# Substitutions in a helical minibinder against an RND efflux pump membrane fusion protein

The surface covered by the binder is formed mostly by strand edges and loops, with a short helical patch at one end. It offers an exposed tyrosine, a leucine-bearing loop, several basic side chains and a few scattered acids. It belongs to a bacterial RND efflux pump membrane fusion protein (barrel-sandwich domain-containing protein), and the sequence used may be one domain of it. Such proteins link the inner- and outer-membrane parts of drug-exporting pumps.

Target sequence: MNRWIVAVLLLLLPPVARAADPTPSVLVQTQAAHKGALPDLLTAYGSAQPSLNGAMTLSLQQDGRVTAIAVTPGEAVRKDERLLEFTASAAASSAWKQAVSALALARTQRAHTAQLLAQRLATRDQLAQVDKAVTDAQASLDALKREGAGQAAQTLTAPFDGIVTAILVAQGERVAPNAPLVTLTRLDGLVVTVGVEPGDRVRVHPGQPVSLTPLSGGSAVQGDVVRVDGMLNPKTRMIDTDIRVPAGAVIAGETFRATVTIGQLNGWLVPHEAVLTDETGAYLFQAVGNKAHRVAVKVLGTLRDTDVVTGQLRPESPVVVQGNYQLAEGAMIRETPPREAER

The binder was a 94-residue minibinder that met this surface with two helices and the loop between them.

Starting binder sequence: DDDDDELVLELEPSEDIVLVRIGGQVFIIDPREMDPDEFLRALLEMMRRFKREMRRRRFSREQIQRNERQFFEILRQLQRAYESGQEEAARRRR

The predicted pose of the binder on its target:
């Protein structure tokens, strides 16, 4: 009973009944065509570094010797944190001692002249001259005080919270007045600078959104283009492009892949698998009735599994997404049952 | 020919150096000796080479996506190797 019934059912129900159509047809899956847009994306690479106004080079007004360095490159510091110690040179100490001696002498001369005036052996004009000499000597000493000349040891401190980006001197090194000693970058003074190919420069503008993916790992950082350099970087031969980031979102020297949104690509959104390529270019098939129609297209871009194309697509005809490799213009088609086709 | 059918993207670490192959070109990275500016310039040159290879070849879209993922992963591996080499060099100087 069981073997005969199963054999008869297979022989009586086979797909032969569906072969009533004498024309061969291709089994396809289709999808409706939709107009839309994909973002136009540009990839570049670079690193976090100080912006133009984000860094400061620190110095002292006097010559002398660096006696201690309290920080290292890359170290985070707070406002007023000690960076290095400095001892004024013998020449700076000598200028101070000379000014102190000159004032002391001028005061002694004034006291002597005032005593002679009381004895009627000097004039008021003579006293006025030595009074002026005291005033002048005091002014000279006060100028040296404002320069810090009277301080044998000085401490260079951070004027703001930041990162030490460079130490330009060595411990024990003698330095000239106003010599650059330390470079300090503000925590909010970092940008991500990426290299853009010169041919792409005209497409990159301030205000464009940027997604920054760190090469070391971690979450993407969102930013925007703030500056596009007008000149090639001589070391990299790329166009430097600065990307604004949230304060504290990046570490100096950290490397990123930047994805810059440079525009929109408008056209027909079709599945990537629907688009075929031959020697004449890109094309797809649309189902019109029970026949495939070949449509030449230009692929403007791709994001994930979706292409944006331009071409003379029929808006009411679906695009063939599977079985399309077997098709030619005018080929007869049949669709997969709706639940399979909609997947 | 490798140029027509498949883009070669390889990273070969050794004790002292890392080799990165992009098509017919080889880059040599010494993670302990190369300073950060030199390393960044090498990364940018690798990106230029990769973009040139992608433009010259007639890859399918699937091949393009696969190559872009592989290239990014190579750059991430190279970044980790560079960081490790810099840490090792710093320890040896101490």
């Amino acid at each position: 009973m069981n073997r005969w019934i199963v054999a008869v059912l297979l022989l009586l129900l086979p797909p032969v009944a569906r072969a009533a159509d004498p024309t061969p047809s291709v089994l396809v899956q289709t999808q409706a065509a939709h107009k839309g847009a994909l973002p136009d994306l540009l990839t570049a690479y670079g690193s976090a570094q100080p912006s133009l106004n984000g860094a400061m080079t620190l110095s002292l007004q006097q010559d002398g010797r660096v006696t201690a360095i309290a920080v290292t490159p890359g170290e985070a510091v707070r406002k007023d944190e000690r960076l290095l110690e400095f001892t004024a040179s013998a020449a700076a100490s000598s200028a101070w001692k000379q000014a102190v001696s000159a004032l002391a002498l001028a005061r002694t001369q004034r006291a002597h002249t005032a005593q002679l005036l009381a004895q009627r052996l000097a004039t008021r004009d003579q006293l006025a001259q030595v009074d002026k000499a005291v005033t002048d000597a005091q002014a000279s000493l006060d100028a040296l005080k404002r320069e810090g000349a009277g301080q044998a040891a000085q401490t260079l401190t951070a004027p703001f919270d930041g990162i030490v980006t460079a130490i330009l001197v060595a411990q024990g090194e003698r330095v000239a007045p106003n010599a650059p000693l330390v470079t300090l970058t503000r925590l909010d003074g970092l940008v991500v600078t990426v290299g853009v190919e010169p041919g792409d420069r005209v497409r990159v503008h301030p205000g464009q959104p940027v997604s920054l993916t760190p090469l070391s790992g971690g979450s993407a950082v969102q930013g925007d283009v703030v500056r596009v350099d007008g000149m090639l970087n001589p070391k990299t031969r790329m166009i430097d492009t600065d990307i604004r980031v949230p304060a504290g979102a990046v570490i100096a020297g950290e490397t990123f892949r930047a994805t810059v949104t440079i525009g929109q690509l408008n056209g027909w959104l079709v599945p990537h698998e629907a688009v075929l390529t031959d020697e004449t270019g890109a094309y797809l098939f649309q189902a019109v009735g029970n026949k495939a129609h070949r449509v030449a297209v230009k692929v403007l871009g791709t994001l994930r599994d979706t292409d944006v194309v331009t071409g003379q697509l029929r808006p009411e005809s679906p695009v063939v997404v599977q079985g399309n490799y077997q098709l030619a213009e005018g080929a007869m088609i049949r669709e997969t049952p709706p639940r399979e086709a909609e997947r | 020919d490798d140029d027509d059918d498949e883009l070669v993207l390889e990273l070969e670490p050794s004790e002292d150096i890392v080799l990165v192959r992009i098509g017919g070109q080889v880059f040599i990275i010494d993670p302990r000796e190369m300073d950060p500016d030199e390393f960044l310039r090498a990364l940018l040159e690798m990106m230029r080479r990769f973009k040139r290879e992608m433009r010259r070849r007639r890859f399918s879209r699937e091949q393009i996506q696969r190559n872009e993922r592989q290239f990014f992963e190579i750059l991430r591996q190279l970044q980790r190797a560079y960081e490790s080499g810099q840490e090792e060099a710093a320890r040896r100087r101490r």

In the starting complex, the binder's first helix ran along the target's Thr43 to Gly46 strand and the Lys235 to Met238 loop. Its second helix crossed target residues Thr213, Leu215, Thr255 and Arg257, and reached His272, Val299 and Asp307. All structures and binding effects were computed, not measured. Each step below was compared with the parent sequence, meaning the best design up to that point.

**Step 1.** The substitution was L44Q, in the first helix. Binder Leu44 packed against target Tyr45 and Thr236. Put simply, L44Q was predicted to make this binder stick to the target much less tightly, and the parent sequence was kept. The model could not place Gln44 reliably. A likely reason is that a polar side chain was a poor replacement for greasy packing in this placement of the binder.

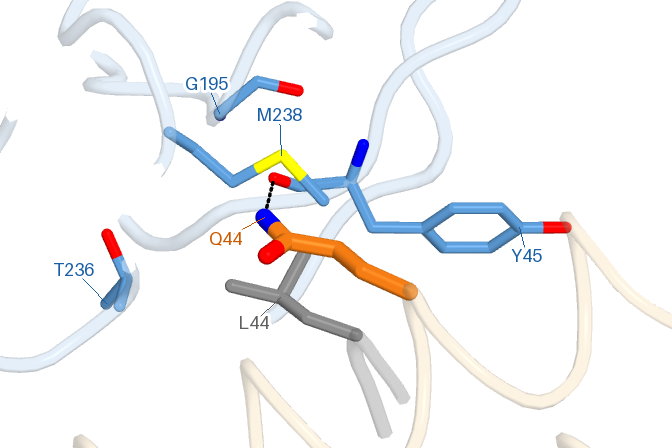
Close-up of L44Q, with the old side chain in gray, the new one in orange and target residues Tyr45, Gly195, Thr236 and Met238 in blue. These views use one predicted model apiece and draw its polar contacts as dashes; a bond that most other predictions lack is treated as absent in the text.

**Step 2.** The substitution was R61Q, near the start of the second helix. Binder Arg61 packed on target His272 and Val299 and formed a salt bridge with target Asp307. By prediction, R61Q was likely a setback, and the parent sequence stayed unchanged. Gln61 kept only the packing on Val299. Glutamine carries no charge, so the loss of the salt bridge probably contributed.

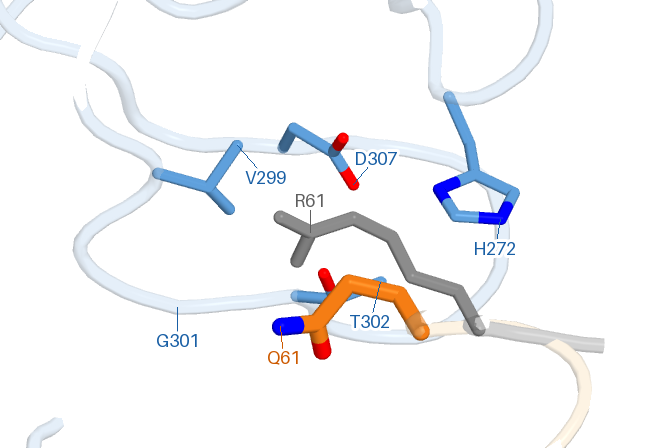
Close-up of R61Q with target residues His272, Val299, Gly301, Thr302 and Asp307.

**Step 3.** Four substitutions were made together: R48M in the first helix, and F71I, F72N and R76E in the second. Binder Arg48 hydrogen-bonded to the backbone of target Arg237 and packed on Arg237 and Met238. Binder Phe71 only grazed target Tyr45, whereas Phe72 packed on Thr213, Leu215 and Arg257. Binder Arg76 packed on target Leu215 and hydrogen-bonded to its backbone. Modeling suggested that, upon R48M, F71I, F72N and R76E, the binder lost much of its affinity for the target, so none was carried forward. No dependable contacts were predicted for the new side chains. The set removed two positive charges and an aromatic ring that had touched the target, which may explain the loss, but the four effects cannot be separated.

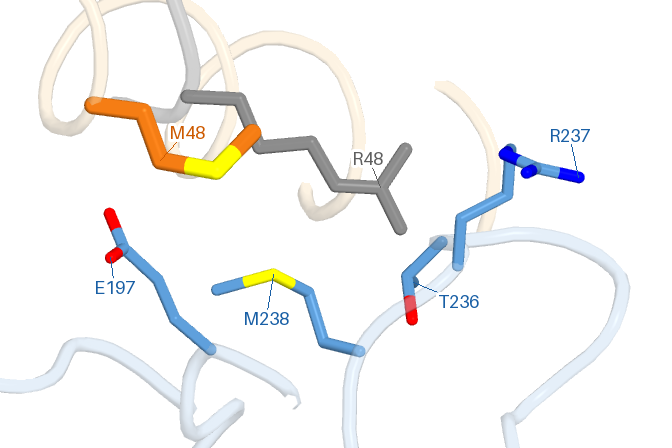
Close-up of R48M with target residues Glu197, Thr236, Arg237 and Met238.

**Step 4.** The substitution was Q79W, in the second helix. Binder Gln79 packed on target Leu215 and Ser216 and hydrogen-bonded to Thr255. For Q79W, the model expected binding to fall, and the parent sequence was retained. Trp79 packed on Leu215, Ser216 and Thr255, but the hydrogen bond was gone. Elsewhere, binder Met47 lost its packing on target Ala44, and binder Arg61 lost its packing on His272 and Val299. The bulk of tryptophan may have disturbed the fit beyond its own position.

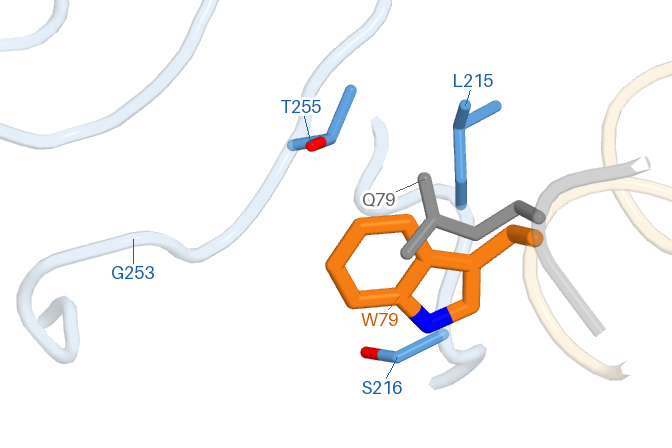
Close-up of Q79W with target residues Leu215, Ser216, Gly253 and Thr255.

**Step 5.** The substitution was F72M, in the second helix. Binder Phe72 packed on target Thr213, Leu215 and Arg257. The F72M form of the binder was predicted to grip the target far less tightly, and it was not adopted. Met72 had no trustworthy position in the model. Methionine lacks the aromatic ring, and may have filled this site less well in the starting placement.

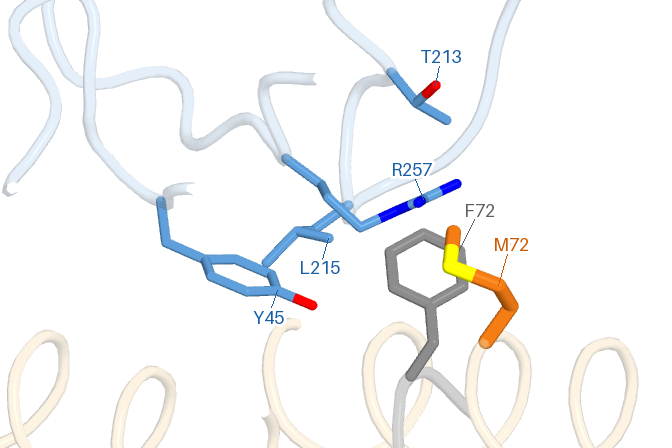
Close-up of F72M with target residues Tyr45, Thr213, Leu215 and Arg257.

**Step 6.** Four substitutions were combined: P36K, D37A and L44Q in the first helix, and F72M in the second. Binder Pro36 and Asp37 had no steady contact with the target. As before, binder Leu44 packed on target Tyr45 and Thr236, and Phe72 on Thr213, Leu215 and Arg257. Put simply, P36K, D37A, L44Q and F72M together were predicted to make this binder stick to the target more tightly, and all four entered the parent sequence.

The binder settled in a shifted pose. Lys36 hydrogen-bonded to target Thr255 and to the backbone of Gly253, and Ala37 packed on Lys235. Gln44 hydrogen-bonded to the backbone of Thr43 and packed on Tyr45 and Met238, while Met72 packed on Thr213 and Leu215. Binder Leu40 and Leu43 gained packing on Tyr45, and Arg48 gained a salt bridge with Glu197. Binder Arg41 moved away from the like-charged Lys235, losing its packing there, and Met47 lost its packing on Ala44. The new polar contacts may have helped, but no single substitution can be credited. L44Q and F72M had each been unfavorable alone, so their value appeared to depend on context.

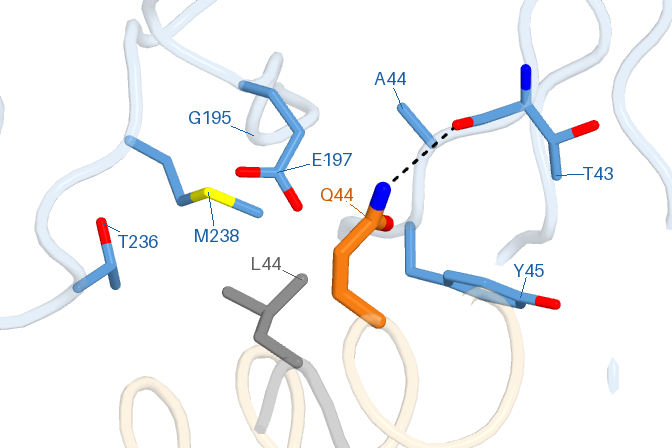
Close-up of L44Q with target residues Thr43, Ala44, Tyr45, Gly195, Glu197, Thr236 and Met238.

**Step 7.** The substitution was F59L, in the loop between the helices. The backbone of binder Phe59 hydrogen-bonded to target His272. By prediction, F59L was likely a setback, and Phe59 was kept. The backbone of Leu59 made the same hydrogen bond, but neighboring binder Arg58 lost its hydrogen bond to His272 and its salt bridge with Asp307. The change in side-chain size and shape may have disturbed the loop that holds Arg58.

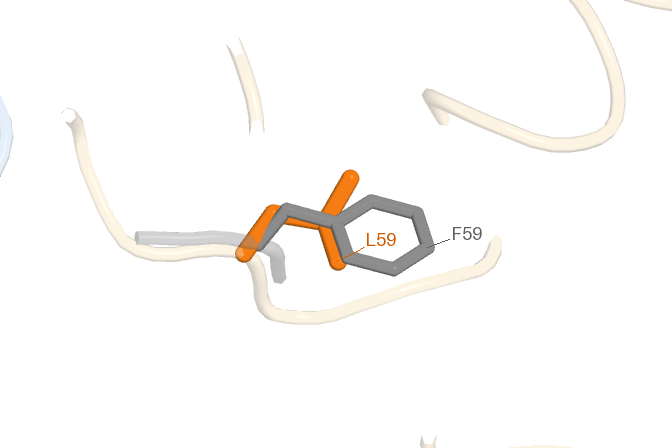
Close-up of F59L, with no target residue near enough to be drawn.

**Step 8.** Four substitutions were made together: A37S, L43M and R48Y in the first helix, and R58K in the loop. Binder Ala37 packed on target Lys235, Leu43 packed on Tyr45, and Arg48 formed a salt bridge with Glu197. Binder Arg58 packed on target Val275, formed a salt bridge with Asp307, and hydrogen-bonded to His272 and to the backbones of His272 and Val275. Modeling suggested that, upon A37S, L43M, R48Y and R58K, the binder lost much of its affinity for the target, and the parent sequence stood. None of the four new side chains could be positioned with confidence. R48Y removed the charge facing Glu197, a plausible part of the loss, though the set does not isolate it.

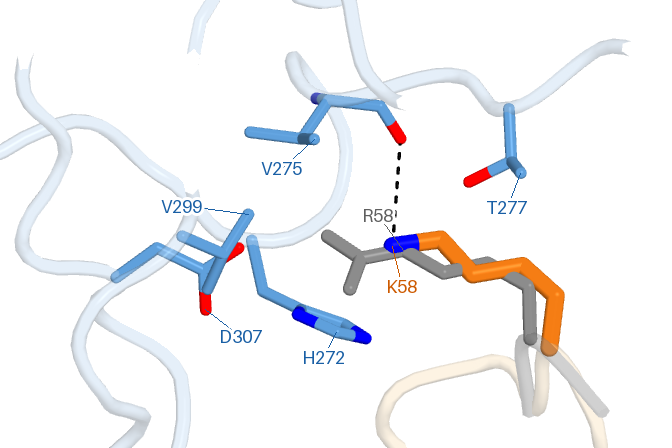
Close-up of R58K with target residues His272, Val275, Thr277, Val299 and Asp307.

**Step 9.** The substitution was Q79N, in the second helix. In the shifted pose, binder Gln79 packed on target Leu215 and Thr255 and hydrogen-bonded to Thr255. For Q79N, the model expected binding to rise, and Asn79 was carried forward. Asn79 packed only on Leu215, so the listed contacts became fewer and do not explain the gain.

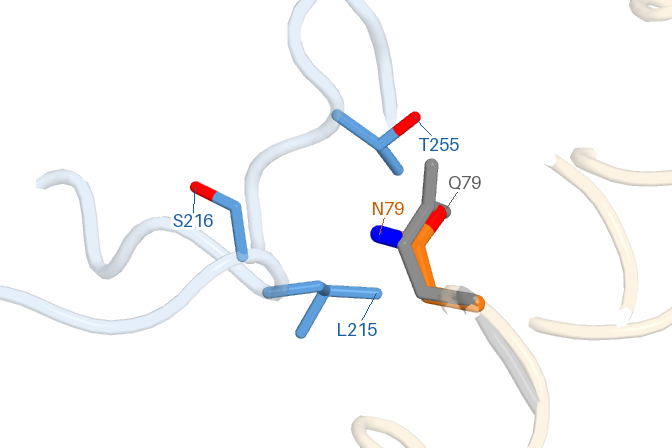
Close-up of Q79N with target residues Leu215, Ser216 and Thr255.

**Step 10.** Four substitutions were combined: R41E and L43R in the first helix, and M72F and L75I in the second. Binder Arg41 lay close to the like-charged target Arg237, and Leu43 packed on Tyr45. Binder Met72 packed on target Thr213 and Leu215, and Leu75 on Tyr45 and Leu215. The R41E, L43R, M72F and L75I form of the binder was predicted to grip the target far less tightly, and it was set aside. The model gave no reliable interface for any of the four. L43R put a charge where a greasy side chain had met Tyr45, which may have hurt, but the contributions remain entangled.

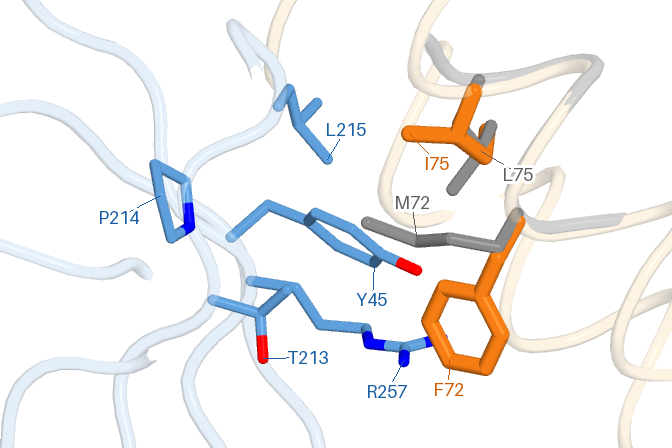
Close-up of M72F and L75I, laid onto the earlier design's pose, with target residues Tyr45, Thr213, Pro214, Leu215 and Arg257.

**Step 11.** The substitution was R61K, in the second helix. In the shifted pose, binder Arg61 formed a salt bridge with target Glu273 and packed on Asp305. Put simply, R61K was predicted to make this binder stick to the target about as before, and Arg61 was retained. Lys61 still packed on Asp305 but no longer formed the salt bridge. That salt bridge, at the edge of a charged patch, probably added little here.

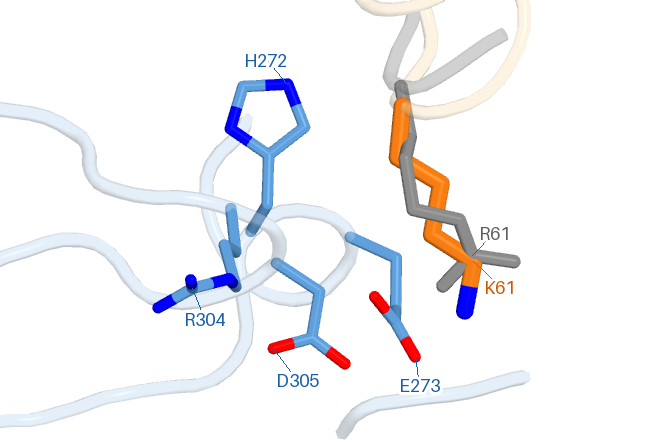
Close-up of R61K with target residues His272, Glu273, Arg304 and Asp305.

**Step 12.** The substitution was R61Q, tried again in the new context. Binder Arg61 had the same contacts as in the previous step, a salt bridge with target Glu273 and packing on Asp305. By prediction, R61Q was likely a wash, and the parent sequence was left alone. Gln61 packed on Asp305 without the salt bridge. Even an uncharged side chain seemed to be tolerated in this pose, unlike in the starting one.

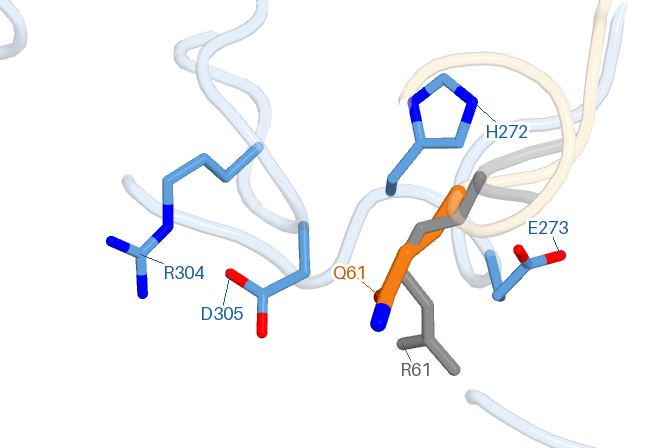
Close-up of R61Q with target residues His272, Glu273, Arg304 and Asp305.

**Step 13.** The substitution was M47E, in the first helix. Binder Met47 packed on target Thr43 and Tyr45. Modeling suggested that, upon M47E, the binder gained affinity for the target, and Glu47 joined the parent sequence. Glu47 kept both packing contacts and added a hydrogen bond to Tyr45 and a salt bridge with Arg257. Binder Gln44 gained packing on Tyr45, Met72 lost its packing on Leu215, and Lys51 came near the like-charged Arg257. The likely reason for the gain is the pairing of a negative side chain with a basic one.

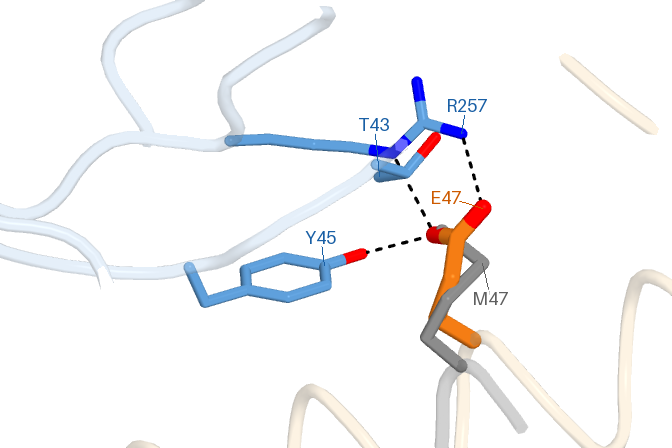
Close-up of M47E with target residues Thr43, Tyr45 and Arg257.

**Step 14.** The substitution was N79K, in the second helix. Binder Asn79 packed on target Leu215. For N79K, the model expected binding to hold at about the same level, and Asn79 stayed. Lys79 packed on Leu215, Ser216 and Thr255. The extra packing brought no clear predicted benefit, and the contacts do not show why.

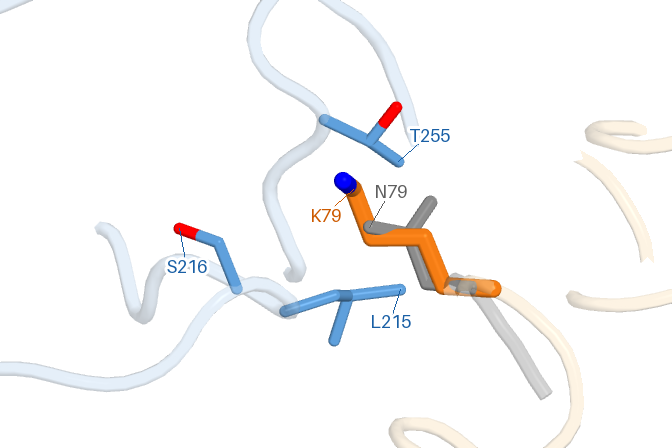
Close-up of N79K with target residues Leu215, Ser216 and Thr255.

**Step 15.** Four substitutions were made together: L43V, E47V and K51T in the first helix, and R61K in the second. Binder Leu43 packed on target Tyr45. Binder Glu47 packed on Thr43 and Tyr45, hydrogen-bonded to Tyr45 and formed a salt bridge with Arg257. Binder Lys51 hydrogen-bonded to Thr43 while lying near the like-charged Arg257, and Arg61 packed on Asp305 and formed salt bridges with Glu273 and Asp305. The L43V, E47V, K51T and R61K form of the binder was predicted to grip the target far less tightly, and it was rejected. The new side chains had no well-defined placement. Loss of the acid facing Arg257 may have contributed, but the combination does not prove it.

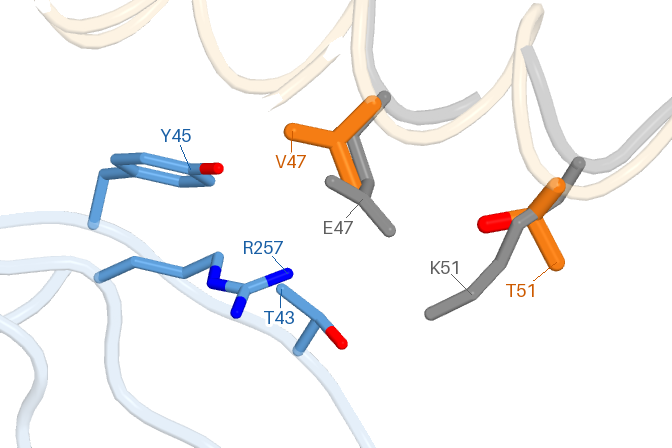
Close-up of E47V and K51T with target residues Thr43, Tyr45 and Arg257.

The best design overall was therefore the parent sequence left by step 13, which carried P36K, D37A, L44Q, M47E, F72M and Q79N. It was predicted to bind far better than the starting design, with a confidently modeled interface.

Final binder sequence: DDDDDELVLELEPSEDIVLVRIGGQVFIIDPREMDKAEFLRALQEMERRFKREMRRRRFSREQIQRNERQFMEILRQLNRAYESGQEEAARRRR

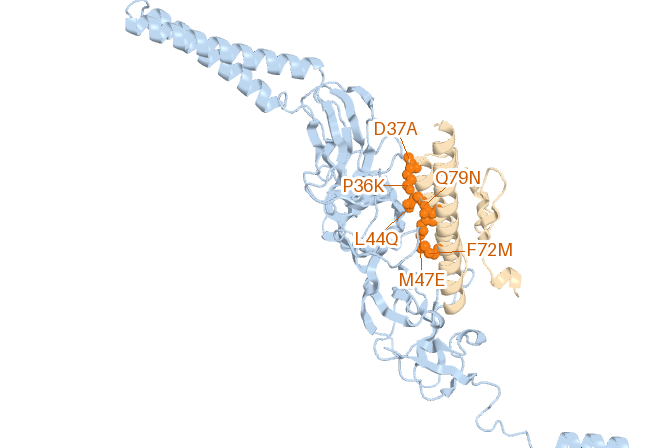
The whole final complex, with the target in pale blue, the binder in pale orange and the side chains that differ from the start shown as orange spheres.

**What this target wants from a binder**

The predictions favored a first helix that covers target Tyr45 with greasy side chains, at binder positions 40 and 43, flanked by polar ones. Glutamine at 44 suited the shifted pose but not the original one. Glutamate at 47 was the clearest single gain, and an acid facing target Arg257 is worth keeping. Arginine at 48 faced target Glu197, and both sets that replaced it fared badly, though neither isolated it.

In the loop, the predictions favored keeping phenylalanine at 59 and arginine at 58, which met target His272, Val275 and Asp307. On the second helix, positions 72 and 75 called for greasy side chains against target Thr213, Leu215 and Tyr45. The better choice at 72 depended on the pose. A small polar residue at 79 was favored over glutamine, lysine did about as well, and tryptophan was unfavorable in the starting pose. Position 61 tolerated lysine or glutamine once the pose had shifted, but not glutamine before.

The predictions advised against bulk at 79 and against disturbing the 58 to 59 loop. They also gave reason for caution, though not proof, about placing a positive charge at 43 or removing the acid at 47. Above all, substitutions at 44 and 72 should be judged in the pose where they will be used.